# Reading a nanobody interface with a DUF4177 protein

The target is a DUF4177 domain-containing protein from Paracoccaceae: MTSTSRLFSPALLIALLLASPAGAECFADYKAKQESPYRLHYGVMKIDSDPCTMSDSVSATVSGRLQAAGWQLLSVQSVFDESGLESRKQDAGGYFLRF

The starting binder is a nanobody (VHH): QVQLQESGGGLVQPGSSLRLSCAASGFTFKRDSDHWVRQAPGKGPEWVSIITEWFEIENYATSVKGRFSISRDNPSKTLYLQMNSLRPEDSAVYYCARGYFDPRDDVTVPPDYAYRGQGTQVTVSS

Structure prediction before any mutation:
């Protein structure tokens, strides 16, 4: 009966606890415009934000990436995790995770 | 099925004001854009103004900026065009129109119009 204690070593239990995954992905949806011709779109963008919440740095990140693609940010609508992607995919269309 | 009915046109002197109304019936889509378009005799349609709830934007043709104001009353589903400082060149039949928004691609403004009304005549003459 004492030989069964060797089947549950503390090192094995510690190794299992250390395998836990790290944080979740973060996204923002937004509205943007172009001039000449006047064009509008709604899109979804993956961002690096921890915590995954609205902030001035999120707006600056979204604006900077849009600017590089020739778009001007109108507004960031929300910031959300992966669970918010499906409900926004149809509205974003070709601008879903495009930039 | 959307039906649009313009009203509020008339014969006025230069410098006058008019307010046009557009009553809508039928389905209203959240992403649709609302427009005013005008057509003078012997000319093609001229876009005048847009309002869109989805993008929270109002915009105007250069020829009417600062004189015209578009607005919408969502409970009554009524679109308005306030026209101030009217000029003879503003004389036209005015139509309200609804542009379809397709999110599969970007939207160029003005879009192709899905619906328009019968129009209301505005005549600015001394």
């Amino acid at each position: 009966m004492t030989s069964t204690s060797r089947l549950f070593s503390p090192a094995l239990l510690i190794a299992l606890l250390l395998a836990s995954p790290a944080g979740a992905e973060c996204f923002a949806d937004y509205k943007a415009k172009q001039e000449s011709p006047y064009r509008l779109h709604y899109g979804v963008m993956k961002i690096d934000s921890d915590p995954c919440t609205m902030s001035d740095s999120v707006s600056a990140t979204v604006s900077g990436r849009l600017q590089a693609a020739g778009w001007q940010l109108l507004s960031v609508q929300s910031v959300f995790d992966e669970s918010g992607l499906e409900s926004r995919k149809q509205d974003a269309g070709g601008y879903f995770l495009r930039f | 099925q959307v039906q649009l009915q313009e009203s509020g046109g008339g014969l006025v002197q230069p410098g006058s004001s008019l307010r046009l109304s557009c009553a809508a019936s039928g389905f209203t889509f959240k992403r649709d854009s609302d427009h005013w378009v005008r057509q003078a005799p012997g000319k093609g349609p001229e876009w005048v103004s847009i309002i869109t709830e989805w993008f929270e934007i109002e915009n105007y043709a250069t020829s009417v900026k600062g004189r015209f104001s578009i607005s919408r009353d969502n409970p009554s589903k009524t679109l308005y065009l306030q026209m101030n400082s009217l000029r003879p060149e503003d004389s036209a039949v005015y139509y309200c129109a609804r542009g379809y928004f397709d999110p599969r691609d970007d939207v160029t403004v003005p879009p192709d119009y899905a619906y328009r009304g019968q129009g209301t005549q505005v005549t600015v003459s001394s």

Residues are numbered sequentially along each chain, without an antibody numbering scheme. Every structure and binding outcome described here is computed rather than measured.

The site on the target includes strand residues Lys31, Arg39, Leu40, His41, Tyr42 and Leu74, loop residues Pro37, Tyr38 and Tyr95, and Asp91 in a helix. The nanobody meets it with its three binding loops, CDR1, CDR2 and CDR3. All mutations are in the binder. Each variant is made from, and compared with, the current lead, which at first is the starting design.

## CDR2 and CDR3 around target Tyr38

What happens when p.Ile57Ala in CDR2 joins p.Pro103Thr and p.Val109Gly in CDR3?

Result: Predicted affinity is about unchanged, and the starting design stays. Position 57 loses most of its packing against target Tyr38, Leu40 and Leu74, position 103 leaves target Asp91, and position 109 loses its backbone hydrogen bond to target Tyr38. Binder Ile50 now meets that tyrosine, which may compensate.

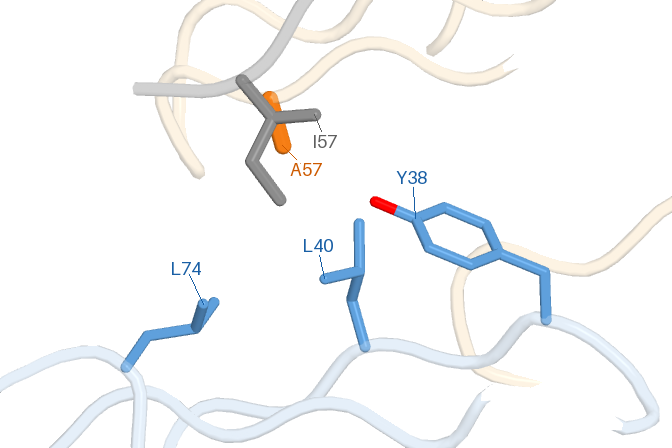
The p.Ile57Ala mutation, with the old side chain gray, the new one orange, and target Tyr38, Leu40 and Leu74 blue. Only one of the repeated predictions is pictured each time, with dashes for its possible hydrogen bonds; the text counts only contacts that most of the models share.

How does the binder respond to p.Thr108Asp and p.Val109Asp in CDR3?

Result: Predicted affinity decreases. Neither aspartate holds a contact, so Val109's backbone bond and packing with target Tyr38 disappear. The pose shifts, and binder Asp106 loses target Arg39 and Tyr95. Two added negative charges may suit this aromatic patch poorly.

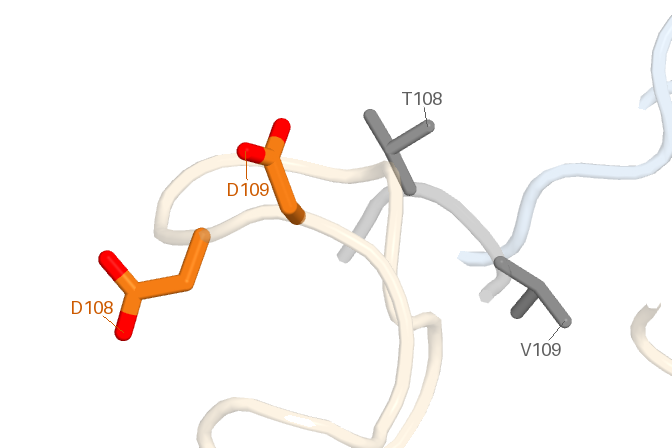
The p.Thr108Asp and p.Val109Asp mutations, with the old binder laid onto the new pose and no target residue near enough to draw.

## CDR2 at target Lys31

What does p.Trp54Val do?

Result: There is a large decrease in predicted affinity. Trp54 lies against target Lys31 and Tyr42 and makes a backbone hydrogen bond to that lysine. With valine, the binder cannot be placed reliably. A short branched side chain probably cannot cover the same surface as the broad indole ring.

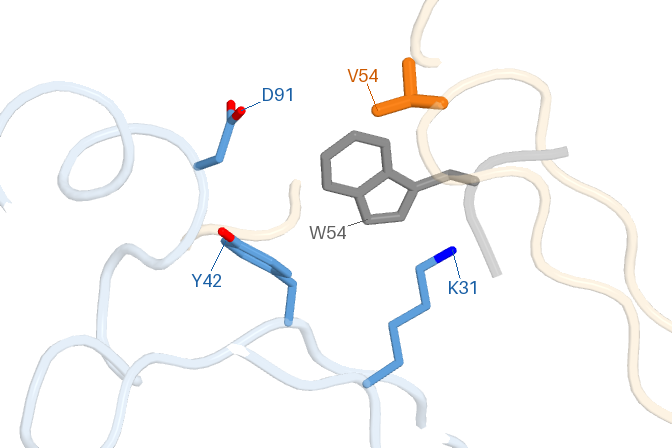
The p.Trp54Val mutation beside target Lys31, Tyr42 and Asp91.

What follows from p.Phe55Tyr and p.Asn59Ile in CDR2, with p.Pro103Leu in CDR3?

Result: Predicted affinity decreases sharply. In the current lead, Phe55 rests against target Lys31, Leu40 and His41, Asn59 grazes target Tyr38, and Pro103 meets target Asp91. The variant has no dependable pose, so contacts cannot show which mutation is responsible.

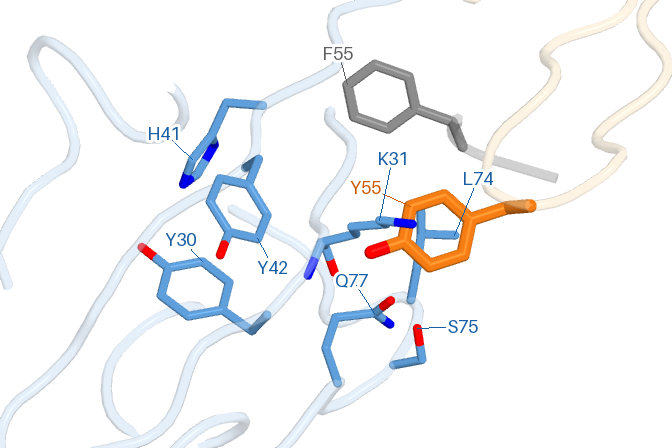
The p.Phe55Tyr mutation, laid onto the earlier pose, with target Tyr30, Lys31, His41, Tyr42, Leu74, Ser75 and Gln77.

## The loops along target Arg39 and Leu40

How do p.Ile57Val in CDR2 and p.Arg104Gly and p.Asp105Glu in CDR3 fare together?

Result: Predicted affinity increases, and this variant becomes the current lead. Val57 keeps isoleucine's partners, while Glu105 makes only faint contact, as aspartate does. Position 104 trades a backbone bond with target Gly94 for bonds to target Arg39 and Leu40.

In the shifted pose, binder Phe101 reaches target Leu40, Pro103 meets target Tyr95, and Asp106 leaves target Arg39 and Tyr95 for target Pro37. Glycine's flexibility may let the loop settle along the strand, but no mutation is isolated here.

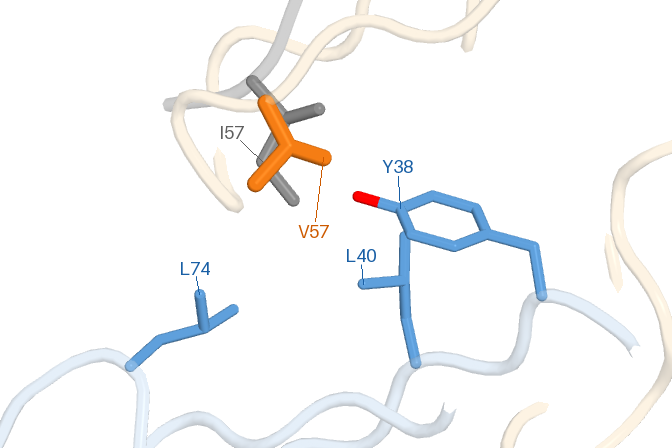
The p.Ile57Val mutation among target Tyr38, Leu40 and Leu74.

What is the effect of p.Asp106Gln with p.Val107Thr in CDR3?

Result: The pair decreases predicted affinity. Position 106 leaves target Pro37, and position 107 gives up its backbone bond and packing with target Tyr38. Binder Gly104 also loses its bond to target Arg39, and Val57 its contact with target Leu40, suggesting that the disturbance spreads.

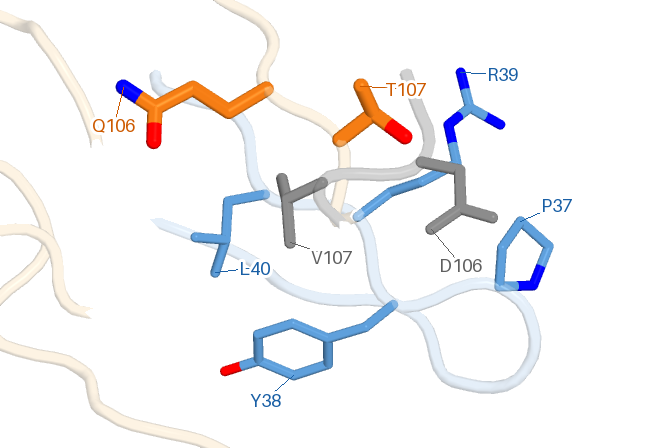
The p.Asp106Gln and p.Val107Thr mutations with target Pro37, Tyr38, Arg39 and Leu40.

What comes of p.Thr52Val in CDR2 with p.Gly99Ala in CDR3?

Result: Predicted affinity increases, and both mutations are carried forward. Thr52 only brushes target Leu40, whereas Val52 packs against it. Replacing a hydroxyl with a methyl plausibly suits this nonpolar neighbour. Position 99 has no lasting target contact either way, though alanine could contribute through loop shape. Binder Pro103 loses target Tyr95.

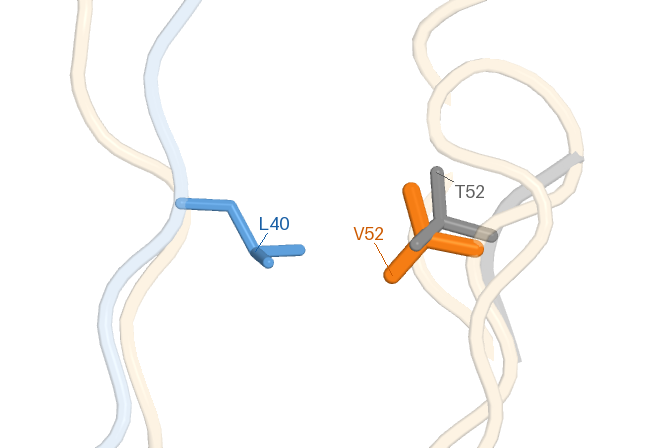
The p.Thr52Val mutation next to target Leu40.

How does p.Glu105Trp in CDR3 compare?

Result: Predicted affinity holds about level, so glutamate stays. Glu105 has no stable partner, and tryptophan merely skims target Tyr38, Arg39 and Leu40, although binder Pro103 gains target His41. A large ring presumably adds little unless it finds a surface to lie against.

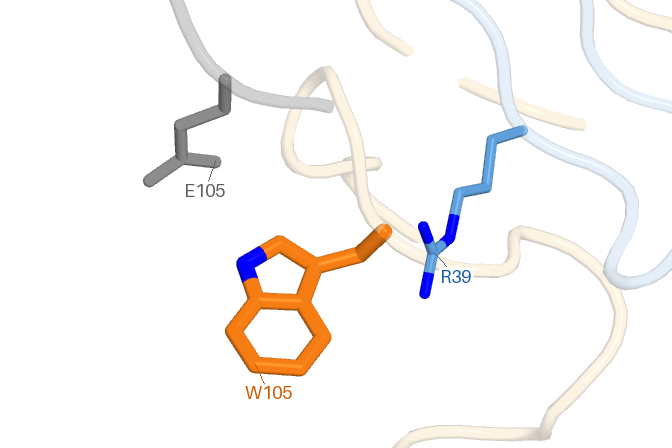
The p.Glu105Trp mutation near target Arg39, with the old binder laid onto the new pose.

What happens with p.Ala99Gly, p.Pro103Thr and p.Gly104Leu, all in CDR3?

Result: Predicted affinity is much the same, and the current lead stands. Position 103 moves from target Gln90 to target His41 and Tyr95. Gly104, in this comparison modelled with a backbone bond to target Asp91, gives way to a leucine with only glancing contacts. Position 99 remains off the interface. Gains and losses may cancel.

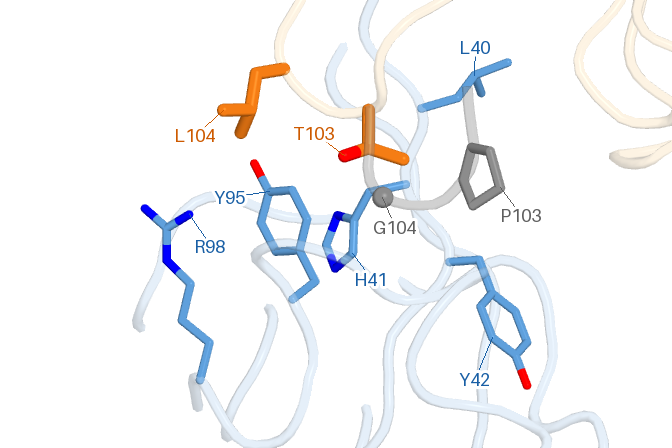
The p.Pro103Thr and p.Gly104Leu mutations near target Leu40, His41, Tyr42, Tyr95 and Arg98, with the old binder laid onto the new pose.

## Side chains facing the target's strands

What does p.Val57Tyr do in CDR2?

Result: Predicted affinity decreases greatly. Valine touches target Leu40 and Leu74, while tyrosine keeps only Leu40. The ring is probably too bulky to sit against both leucines, and a new contact between binder Lys30 and target Asp91 does not make up the difference.

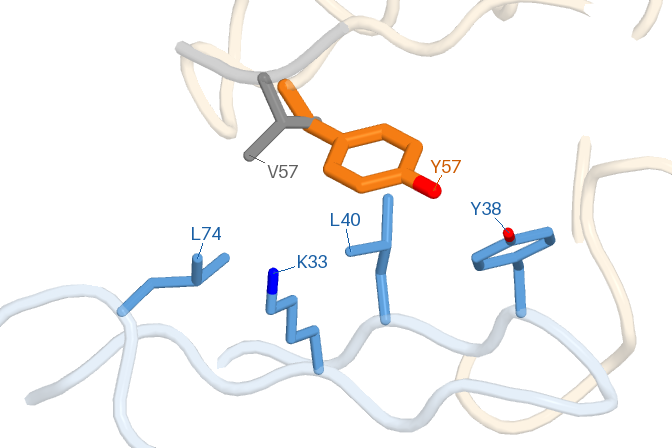
The p.Val57Tyr mutation with target Lys33, Tyr38, Leu40 and Leu74.

How does p.Pro103Ala in CDR3 fare alone?

Result: This mutation increases predicted affinity and joins the current lead. Proline lies against target Gln90, whereas alanine nestles against target His41 and Tyr95. Binder Val57 also regains target Tyr38. Removing proline's ring may let the loop fit more closely. Threonine reaches the same two partners in an earlier variant without a net gain, but other mutations accompany it there.

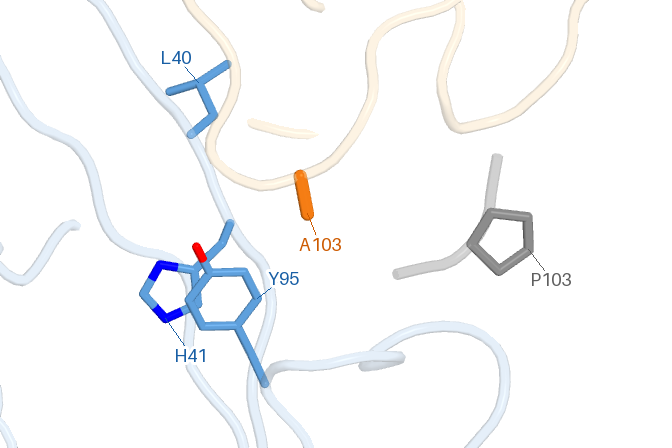
The p.Pro103Ala mutation near target Leu40, His41 and Tyr95, with the old binder laid onto the new pose.

What is the effect of p.Trp54Phe in CDR2?

Result: Predicted affinity decreases steeply. Phenylalanine preserves the backbone bond to target Lys31 and the packing with target Lys31 and Tyr42, but loses target Asp91, which forms a salt bridge with binder Arg31. These modest changes hardly explain so large a loss, though the smaller ring may bury less surface.

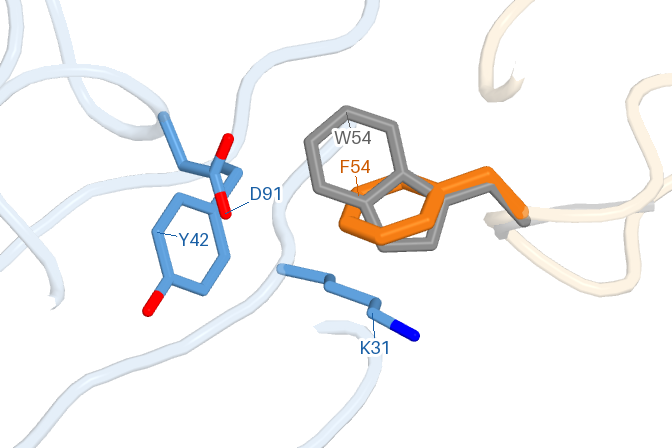
The p.Trp54Phe mutation with target Lys31, Tyr42 and Asp91.

What does p.Trp54Gly do at the same position?

Result: A large decrease in predicted affinity follows. The backbone bond to target Lys31 survives, but the packing with target Lys31, Tyr42 and Asp91 vanishes, and binder Phe55 loses target Tyr42. Tryptophan's value therefore seems to lie in its side chain, which may also support its neighbour.

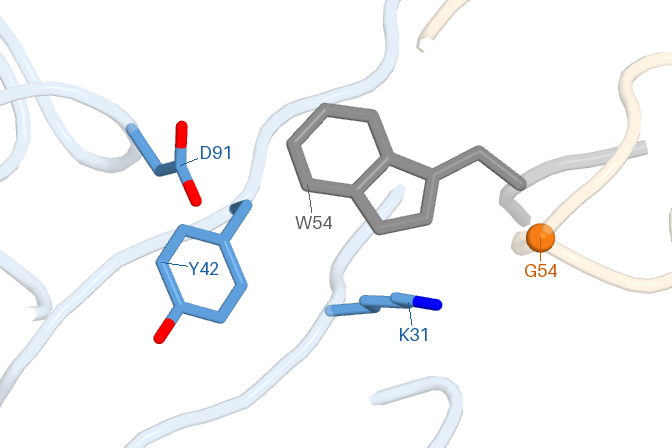
The p.Trp54Gly mutation with target Lys31, Tyr42 and Asp91.

## The middle of CDR3 and neighbouring loops

How does the binder respond to p.Gly104Asp in CDR3?

Result: Predicted affinity is essentially unchanged, and glycine stays. Aspartate keeps the backbone bond to target Arg39, loses the one to target Leu40, and adds a hydrogen bond to target Tyr95. One polar contact appears to offset another.

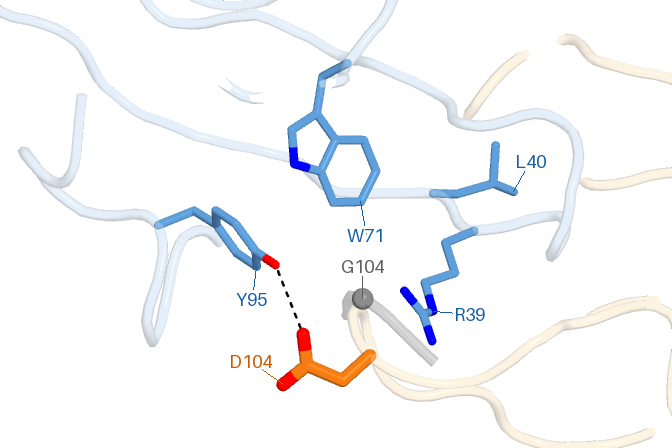
The p.Gly104Asp mutation with target Arg39, Leu40, Trp71 and Tyr95.

What follows from p.Lys30His in CDR1, p.Phe55Trp in CDR2 and p.Asp106Tyr in CDR3?

Result: Together they greatly decrease predicted affinity. Position 30 loses its salt bridge to target Asp91. Trp55 gains a backbone bond to target Lys31 but loses target Leu40, while position 106 moves from target Pro37 to that leucine.

The pose shifts, costing binder Val52 its packing with target Leu40 and Trp54 its bond to target Lys31. New contacts from binder Arg31, Ile50 and Phe101 apparently fall short, and no single mutation can be blamed.

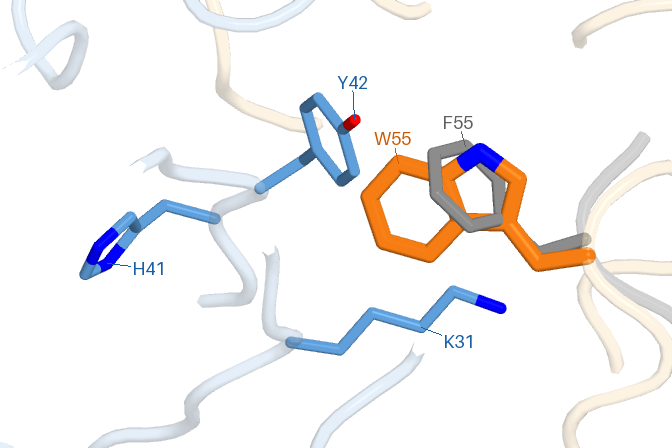
The p.Phe55Trp mutation near target Lys31, His41 and Tyr42, with the old binder laid onto the new pose.

How does p.Val57Tyr in CDR2 fare now that the current lead carries Ala103?

Result: Predicted affinity decreases here too, though less severely. Valine spans target Tyr38, Leu40 and Leu74, and tyrosine again keeps only Leu40. A loss in both backgrounds supports the inference that this spot suits a compact side chain.

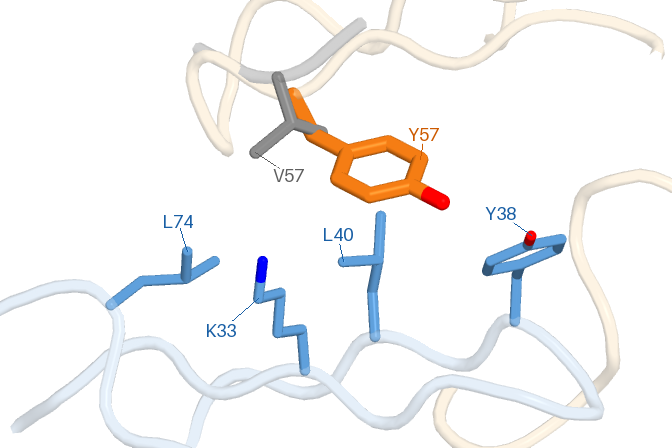
The p.Val57Tyr mutation beside target Lys33, Tyr38, Leu40 and Leu74.

What comes of p.Phe55Met and p.Val57Met in CDR2 with p.Asp106Met in CDR3?

Result: Predicted affinity decreases sharply. In the current lead, Phe55 and Val57 cover the patch around target Leu40, and Asp106 meets target Pro37. No trustworthy pose emerges for the variant. Flexible methionines may fail to reproduce those shapes, but their separate effects are unknown.

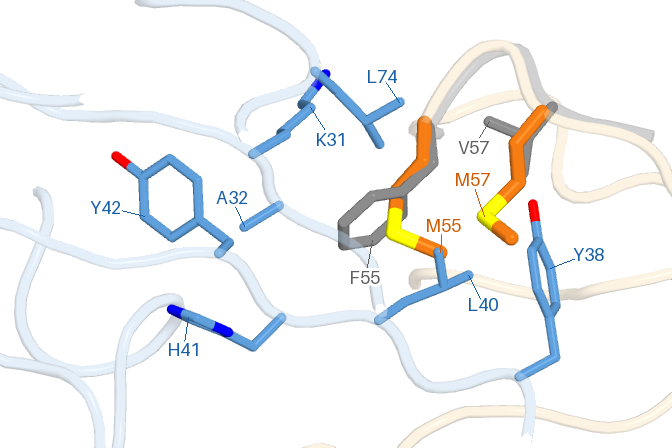
The p.Phe55Met and p.Val57Met mutations, laid onto the earlier pose, with target Lys31, Ala32, Tyr38, Leu40, His41, Tyr42 and Leu74.

What does p.Asp106Thr do in CDR3?

Result: Predicted affinity decreases. Threonine leaves target Pro37 to lie against target Arg39 and hydrogen bond with target Tyr95. The salt bridge to target Asp91 passes from binder Lys30 to Arg31, and binder Val57 loses target Tyr38. The wider rearrangement may cost more than the local contacts return.

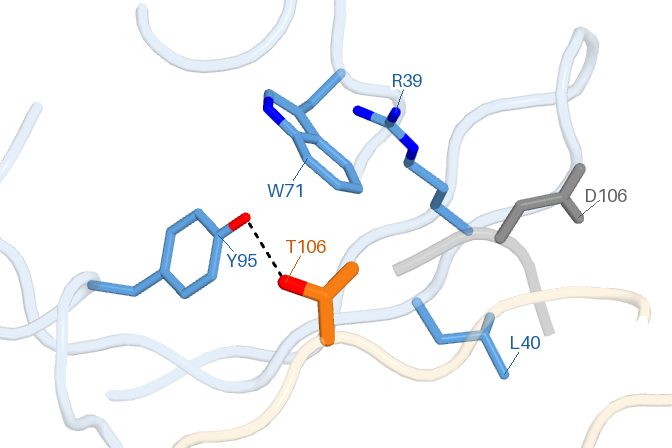
The p.Asp106Thr mutation near target Arg39, Leu40, Trp71 and Tyr95, with the old binder laid onto the new pose.

## The whole interface

The best design of the series carries p.Thr52Val, p.Ile57Val, p.Gly99Ala, p.Pro103Ala, p.Arg104Gly and p.Asp105Glu. Its predicted affinity is far above that of the starting design, and its interface is modelled with confidence.

Its sequence is: QVQLQESGGGLVQPGSSLRLSCAASGFTFKRDSDHWVRQAPGKGPEWVSIIVEWFEVENYATSVKGRFSISRDNPSKTLYLQMNSLRPEDSAVYYCARAYFDAGEDVTVPPDYAYRGQGTQVTVSS

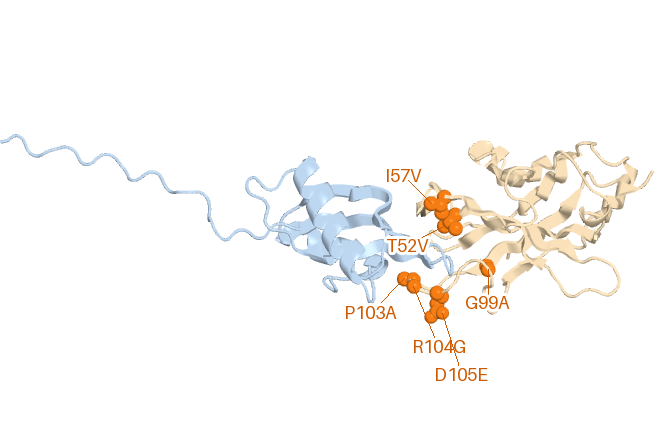
The whole complex, with the target pale blue, the binder pale orange, and side chains that differ from the start as orange spheres.

The predictions favor a nonpolar CDR2 face with tryptophan at 54, against target Lys31, Tyr42 and Asp91. Beside it, binder Val52, Phe55 and Val57 surround target Leu40, joined by Phe101 from CDR3. The evidence for 52 and 55 comes only from combined mutations.

In CDR3, they favor a small alanine at 103 against target His41 and Tyr95, aspartate at 106, and backbone hydrogen bonds from 104 and 107 to the target's Tyr38 to Leu40 stretch. Binder positions 104 and 105 tolerate some variety. In CDR1, the basic residues Lys30 and Arg31 engage target Asp91.

The predictions argue against smaller residues at binder position 54, tyrosine at 57 and threonine at 106. They also disfavor paired aspartates at 108 and 109, and glutamine at 106 with threonine at 107, both of which cost CDR3 a backbone bond to target Tyr38.